Mutating an antibody Fv against a RelE/ParE family toxin

The target is a type II toxin-antitoxin system RelE/ParE family toxin from Sedimentibacter sp.

Target sequence, possibly a single domain: MTMKISILRLAKDDLKEIHIHLSGFGEKPSEKFRESFKKFCTNVKDNPPMYGQYKYNPVYRKAVILYDYLIFYQVDEDNNTVKIYRVLHGKRNTENFI

Starting Fv, numbered sequentially along each chain: VH: DVQLQESGPSLVKPSQTLSLTCSVTGDSITSGFWSWIRKFPGNRLEYMGYVSYLGNIFYNPSLKSRISITRDTSKNQYYLDLNSVTTEDTATYYCANEPGSYWGQGTLVTVSA VL: DIVLTQSPATLSVTPGNSVSLSCRASQSVVDFVHWYQQKSHESPRLLIKATDELVSGIPSRFSGSGSGTDFTLSINSVETEDFGMYFCQQIGRYPLTFGGGTKLEIK

Every structure and effect on binding described here comes from computation, not experiment.

The first mutant combines heavy N56M with light F32E, K49F and Y94L. Heavy Asn56 rests against target Arg92, and light Phe32 against target Lys28, Pro29 and Lys32. Light Lys49 contacts target Phe25 and the Gly24 backbone, while light Tyr94 meets target His21 and His89. The predicted change in binding is a large decrease. The mutant cannot be placed reliably, so no single mutation can be blamed, and the starting Fv remains the working design.

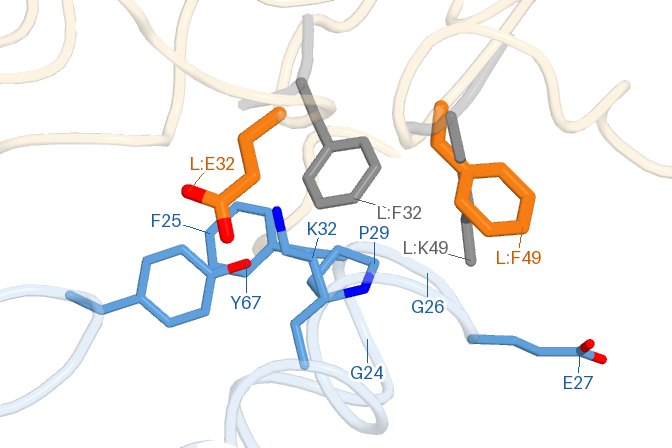
Light F32E and K49F overlaid on the earlier pose near target Gly24, Phe25, Pro29 and Lys32, with old side chains gray, new ones orange and target residues blue. Dashes in these pictures mark polar contacts in a single prediction; the text follows the consensus of the predictions, so the two can differ.

Heavy L54R replaces a CDR-H2 leucine lying against target Glu17. With it in place, the binder is predicted to outperform the working design. The arginine forms salt bridges with target Asp14 and Glu17 and hydrogen bonds to the Asp13 backbone. A positive charge probably suits this acidic patch enough to offset nearby target Arg86. The mutation is carried forward.

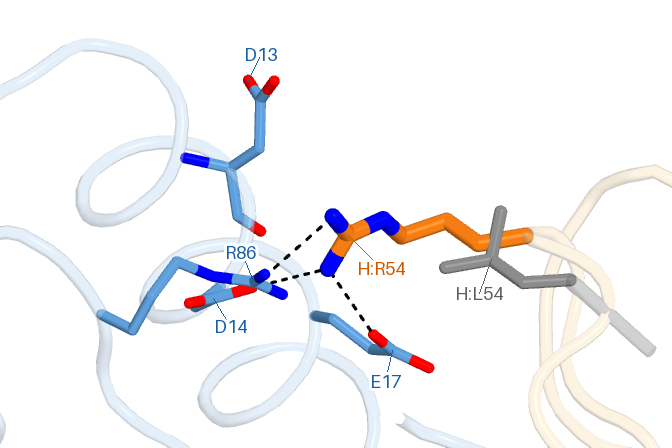
Heavy L54R with target Asp13, Asp14, Glu17 and Arg86.

Heavy Y53E changes the neighboring tyrosine, which packs against target Glu17 and Ile20. Predicted affinity decreases relative to the working design. The glutamate gives up that packing and sits near the like charge of target Glu17, while heavy Arg54 loses target Asp13. Repulsion and the missing ring both plausibly contribute. Tyrosine stays.

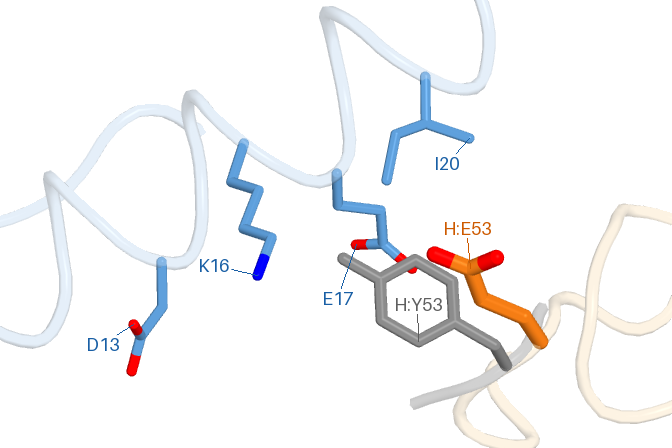
Heavy Y53E with target Asp13, Glu17 and Ile20.

Light F32L alters the CDR-L1 ring that spans target Lys28, Pro29 and Lys32. Modelled affinity stands far below that of the working design. Leucine keeps target Pro29 and gains Tyr67 but leaves both lysines, and light Ala50 and Glu53 lose a hydrogen bond and a salt bridge to target Lys28. In this background the ring may help seat the light chain on that helix. The mutant is dropped.

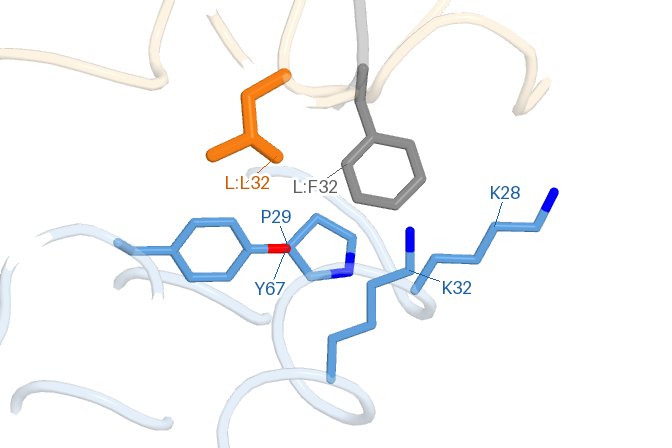
Light F32L with target Lys28, Pro29, Lys32 and Tyr67.

Heavy Y59F removes the hydroxyl from a CDR-H2 tyrosine touching target Asn93. The prediction shows essentially no change in binding. Phenylalanine makes no lasting contact with the target, which suggests that this contact matters little. The working design keeps tyrosine.

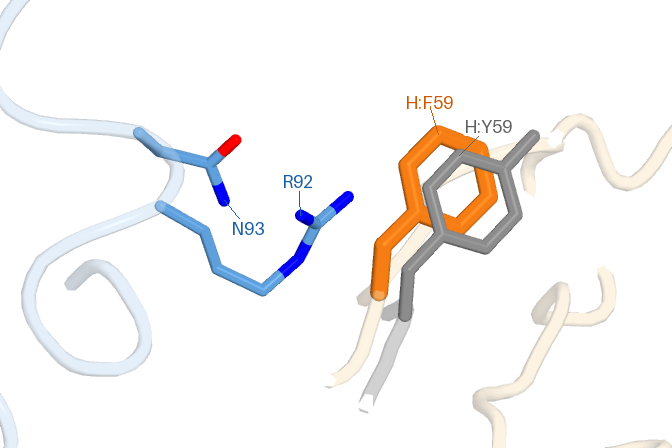
Heavy Y59F with target Arg92 and Asn93.

The next mutant carries heavy Y53S and P99L with light K49T and I91V. Heavy Tyr53 covers target Glu17 and Ile20. The other three residues all touch target Phe25, with heavy Pro99 and light Lys49 also reaching Gly24. The binder is predicted to underperform the working design by a wide margin. No dependable pose emerges. Disturbing three neighbors of target Phe25 could be costly, but the effects cannot be separated, and none of the mutations is kept.

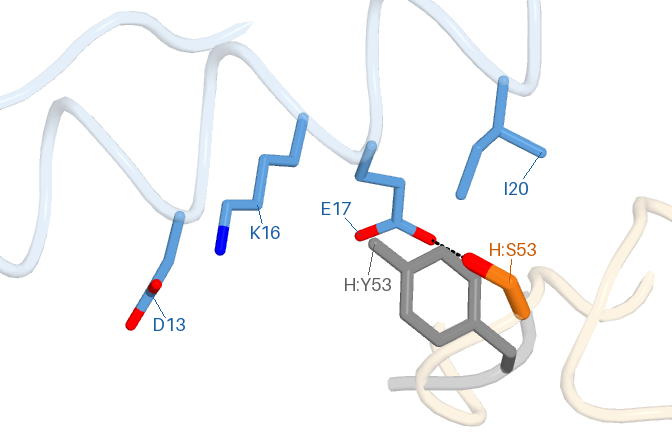
Heavy Y53S with target Glu17 and Ile20.

Heavy S52N enlarges a CDR-H2 serine that hydrogen bonds to target Glu17. Computed affinity falls relative to the working design. Asparagine keeps the bond, but heavy Tyr50 moves from target His21 to Arg92, and light Ala50 loses its hydrogen bond to target Lys28. The extra bulk may shift the fit. Serine stays.

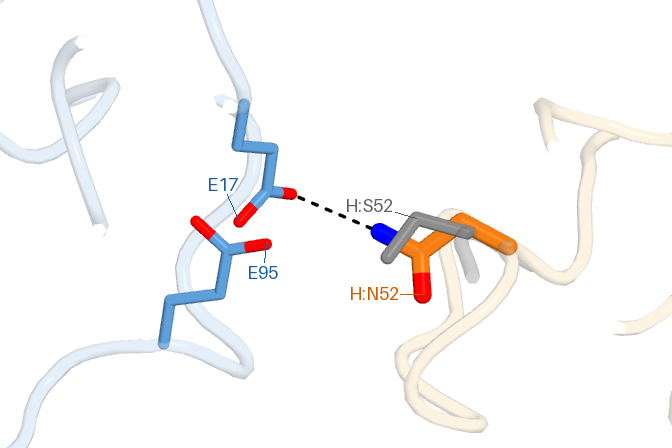
Heavy S52N with target Glu17 and Glu95.

Heavy S52T adds a methyl group to the same serine, the hydrogen-bond partner of target Glu17. Predicted affinity lies far below that of the working design. Threonine retains the bond and adds packing against target Glu17, so the contacts do not explain the loss. Both substitutions are consistent with a site that has little spare room. This one is also discarded.

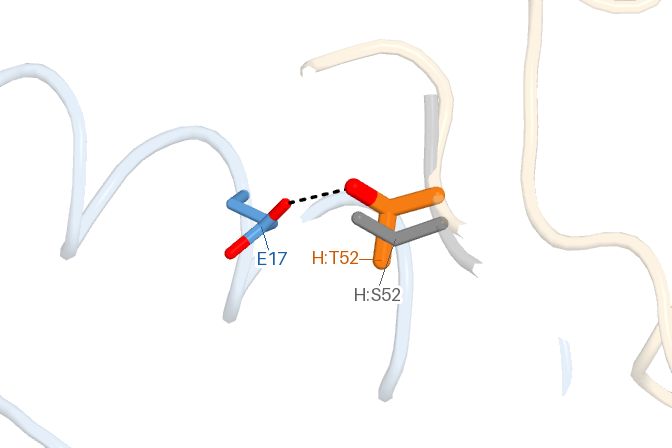
Heavy S52T with target Glu17.

Heavy F33Y adds a hydroxyl to the CDR-H1 ring lying on target Glu17 and His21. The computed effect on binding is a large decrease. Tyrosine holds only target His21, while heavy Tyr50, Ser52 and Tyr53 lose contacts with target His21, Glu17 and Ile20, respectively. The hydroxyl probably fits poorly and unsettles its neighbors. Phenylalanine stays.

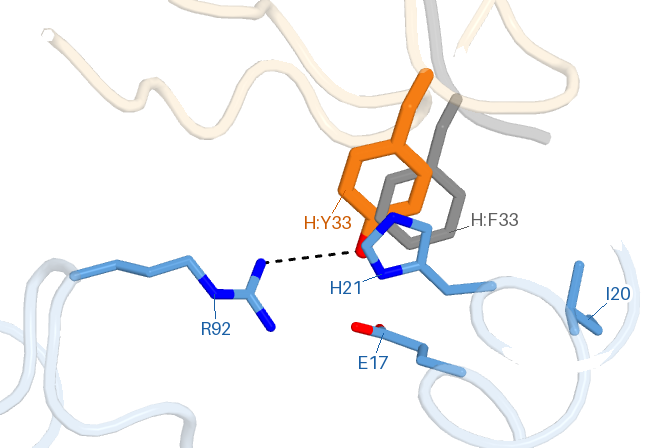
Heavy F33Y with target Glu17, Ile20 and His21.

Heavy R54K and P99G come next, together with light F32L and G92N. Heavy Arg54 engages target Asp13, Asp14 and Glu17, and heavy Pro99 lies on target Gly24 and Phe25. Light Phe32 spans target Lys28, Pro29 and Lys32, and light Gly92 grazes target Tyr67. This binder is expected to outperform the working design, and all four mutations are carried forward.

Heavy Lys54 and Gly99 make only marginal contact, and heavy Ser52 and Asn56 lose hydrogen bonds to target Glu17. However, light Leu32 packs against target Pro29 and Tyr67, light Asn92 makes a backbone hydrogen bond with target His89, and heavy Tyr50 and Phe58 engage target Arg92. The grip appears to move toward the target's C-terminal region. No mutation can be credited individually, and since light F32L alone was strongly unfavorable, its effect seems to depend on context.

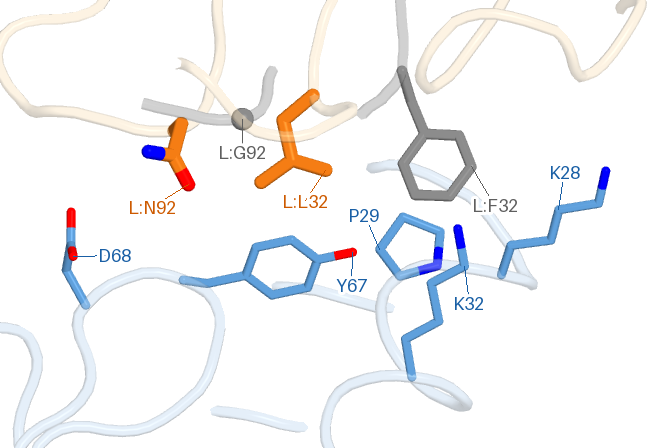
Light F32L and G92N with target Pro29, Lys32, Tyr67 and Asp68.

Heavy F33W is combined with light L32Y, K49R and Y94R. Heavy Phe33 now covers target Glu17, Ile20 and His21. Light Leu32 touches target Pro29 and Tyr67, light Lys49 target Phe25, and light Tyr94 target His21 and Arg92. Predicted affinity drops sharply against the working design. The placement is too uncertain to read contacts, although crowding at heavy 33 and a new positive charge near target Arg92 are possible causes. The mutant is set aside.

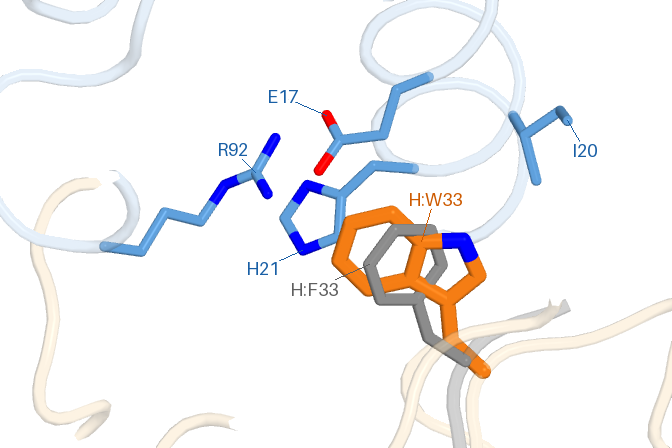
Heavy F33W overlaid on the earlier pose with target Glu17, Ile20 and His21.

Another mutant joins heavy S31I, Y50L and E98H to light R93N. Heavy Ser31 brushes target Ile20, heavy Tyr50 packs and hydrogen bonds with target Arg92, and heavy Glu98 lies on target Phe25. Light Arg93 pairs with target Asp68, close to Lys91. Modelled affinity stands well below that of the working design. Heavy His98 adds contacts with target His21 and light Asn93 touches target Lys91, but heavy Ile31 and Leu50 find no stable partner. Heavy Phe58 also leaves target Arg92, and losing both rings there may contribute. Nothing is kept.

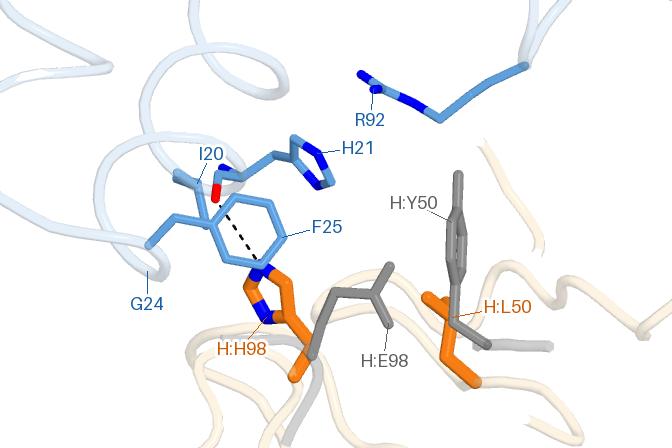
Heavy E98H and Y50L with target His21, Phe25 and Arg92.

Light R93S changes only that CDR-L3 arginine, which forms a salt bridge with target Asp68 but sits near the like charge of target Lys91. The predicted change in binding is an increase. Serine only skims target Lys91, while light Tyr94 now packs against it. Relief from repulsion and bulk probably outweighs the lost salt bridge. The mutation joins the working design.

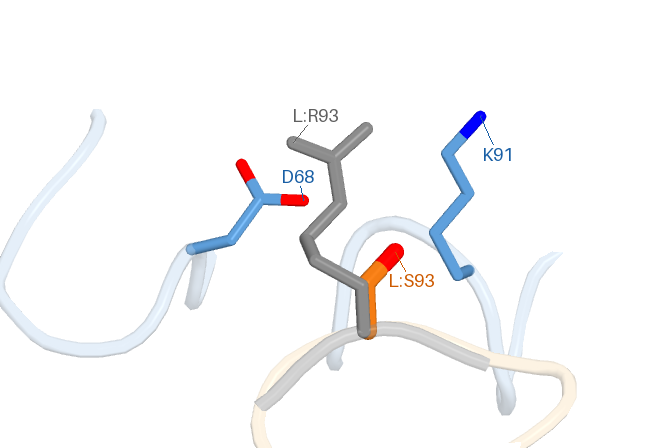
Light R93S with target Asp68 and Lys91.

Heavy G99P restores proline in CDR-H3, where glycine makes faint contact with target Gly24 and Phe25. The binder is predicted to roughly match the working design. Proline rests on target Gly24, and light Lys49 regains its hydrogen bond to that residue's backbone. These contacts apparently add little overall, and glycine stays.

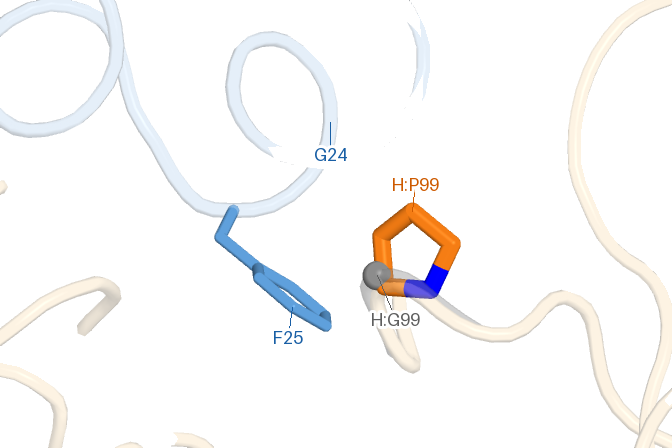
Heavy G99P with target Gly24 and Phe25.

Heavy Y50G and F58Y are paired with light V30A and N92K. Both heavy-chain rings contact target Arg92, light Val30 touches target Tyr67, and light Asn92 has its backbone hydrogen bond with target His89. Computed affinity decreases greatly from the working design. Heavy Tyr58 and light Ala30 keep their partners, and light Lys92 retains the bond while adding a salt bridge to target Asp68. Heavy Gly50, though, hardly reaches target Arg92. The missing tyrosine is again a plausible cause, but it is not tested alone. The mutant is dropped.

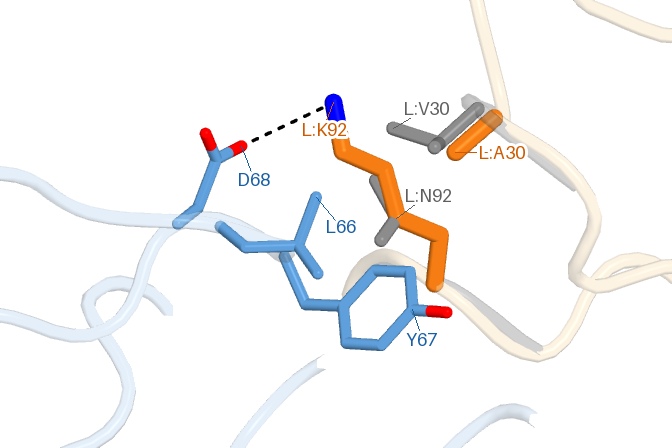
Light N92K and V30A with target Leu66, Tyr67 and Asp68.

Heavy F33E accompanies light V30M, D31Y and H34V. Heavy Phe33 covers target Glu17, Ile20 and His21. Light Val30 and Asp31 contact target Tyr67, the aspartate also pairing with target Lys32, and light His34 touches target Phe25. Predicted affinity sits far below that of the working design. Heavy Glu33 hydrogen bonds to target His21 but approaches the like charge of Glu17. Light Met30 and Tyr31 still reach target Tyr67, but the salt bridge is gone and light Val34 loses target Phe25. Any of these could contribute, and none of the mutations is kept.

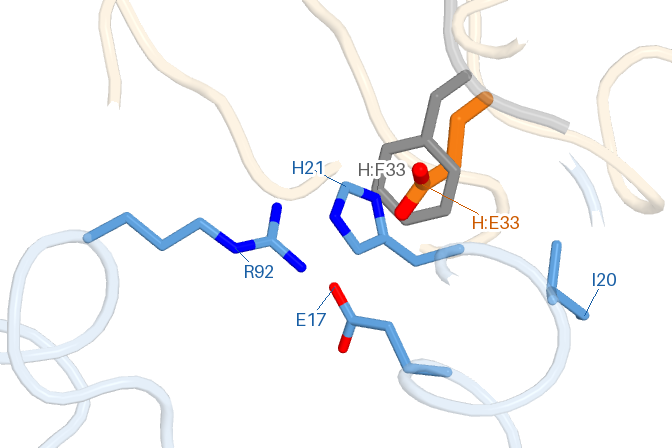
Heavy F33E with target Glu17, Ile20 and His21.

Light L32Y puts a ring where leucine contacts target Pro29 and Tyr67. The modelled effect on binding is a decrease. Tyrosine spans target Lys28, Pro29 and Lys32, as phenylalanine did, but leaves Tyr67. Light Val30, Lys49 and Asn92 also lose contacts with target Tyr67, Phe25 and His89, respectively. The ring may conflict with the fit adopted in this background. Leucine stays.

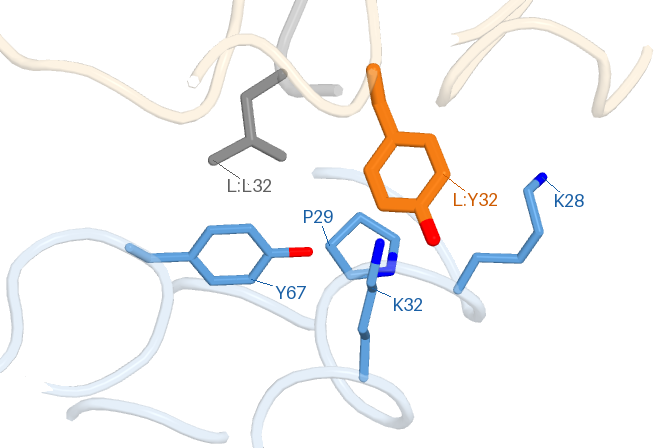
Light L32Y with target Lys28, Pro29, Lys32 and Tyr67.

The best design overall carries heavy L54K and P99G with light F32L, G92N and R93S. It is predicted to bind far better than the starting Fv, with a confidently modelled interface.

Final sequence: VH: DVQLQESGPSLVKPSQTLSLTCSVTGDSITSGFWSWIRKFPGNRLEYMGYVSYKGNIFYNPSLKSRISITRDTSKNQYYLDLNSVTTEDTATYYCANEGGSYWGQGTLVTVSA VL: DIVLTQSPATLSVTPGNSVSLSCRASQSVVDLVHWYQQKSHESPRLLIKATDELVSGIPSRFSGSGSGTDFTLSINSVETEDFGMYFCQQINSYPLTFGGGTKLEIK

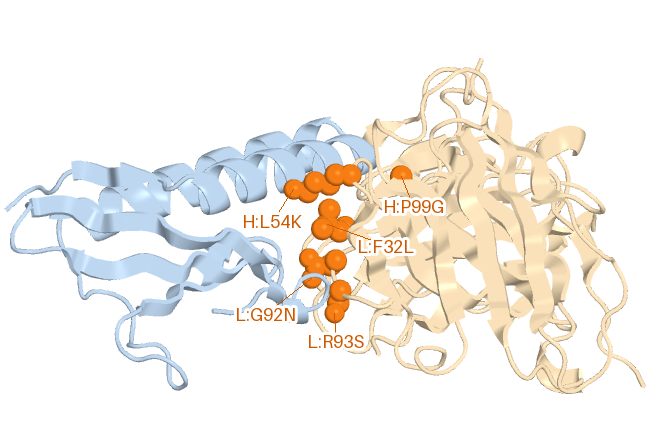
The final complex, with the target pale blue, the binder pale orange and side chains that differ from the start as orange spheres.

Against the target helix bearing Glu17, Ile20 and His21, the predictions favor aromatic packing from heavy Phe33 and Tyr53, with a small serine at heavy 52. They disfavor a hydroxyl on heavy Phe33 and an acid near target Glu17. At heavy 54, arginine is preferred to leucine, although the best design has a lysine making little contact. Heavy Tyr50 and Phe58 hold target Arg92, and light Tyr94 packs against target His21, Lys91 and Arg92. Beside target Lys91, a small neutral serine at light 93 is favored over arginine, even at the cost of a salt bridge.

The best model also surrounds target Phe25 with heavy Glu98 and light His34, Lys49 and Ile91. It pairs the acidic light Asp31 and Asp52 with target Lys32 and Lys28, and uses light Glu53 and Asn92 for backbone hydrogen bonds. These roles rest on modelled contacts, without single mutants to confirm them. Light 32 needs a side chain that packs on target Pro29, and the favored one depends on its surroundings: phenylalanine over leucine early on, but leucine over tyrosine in the final background.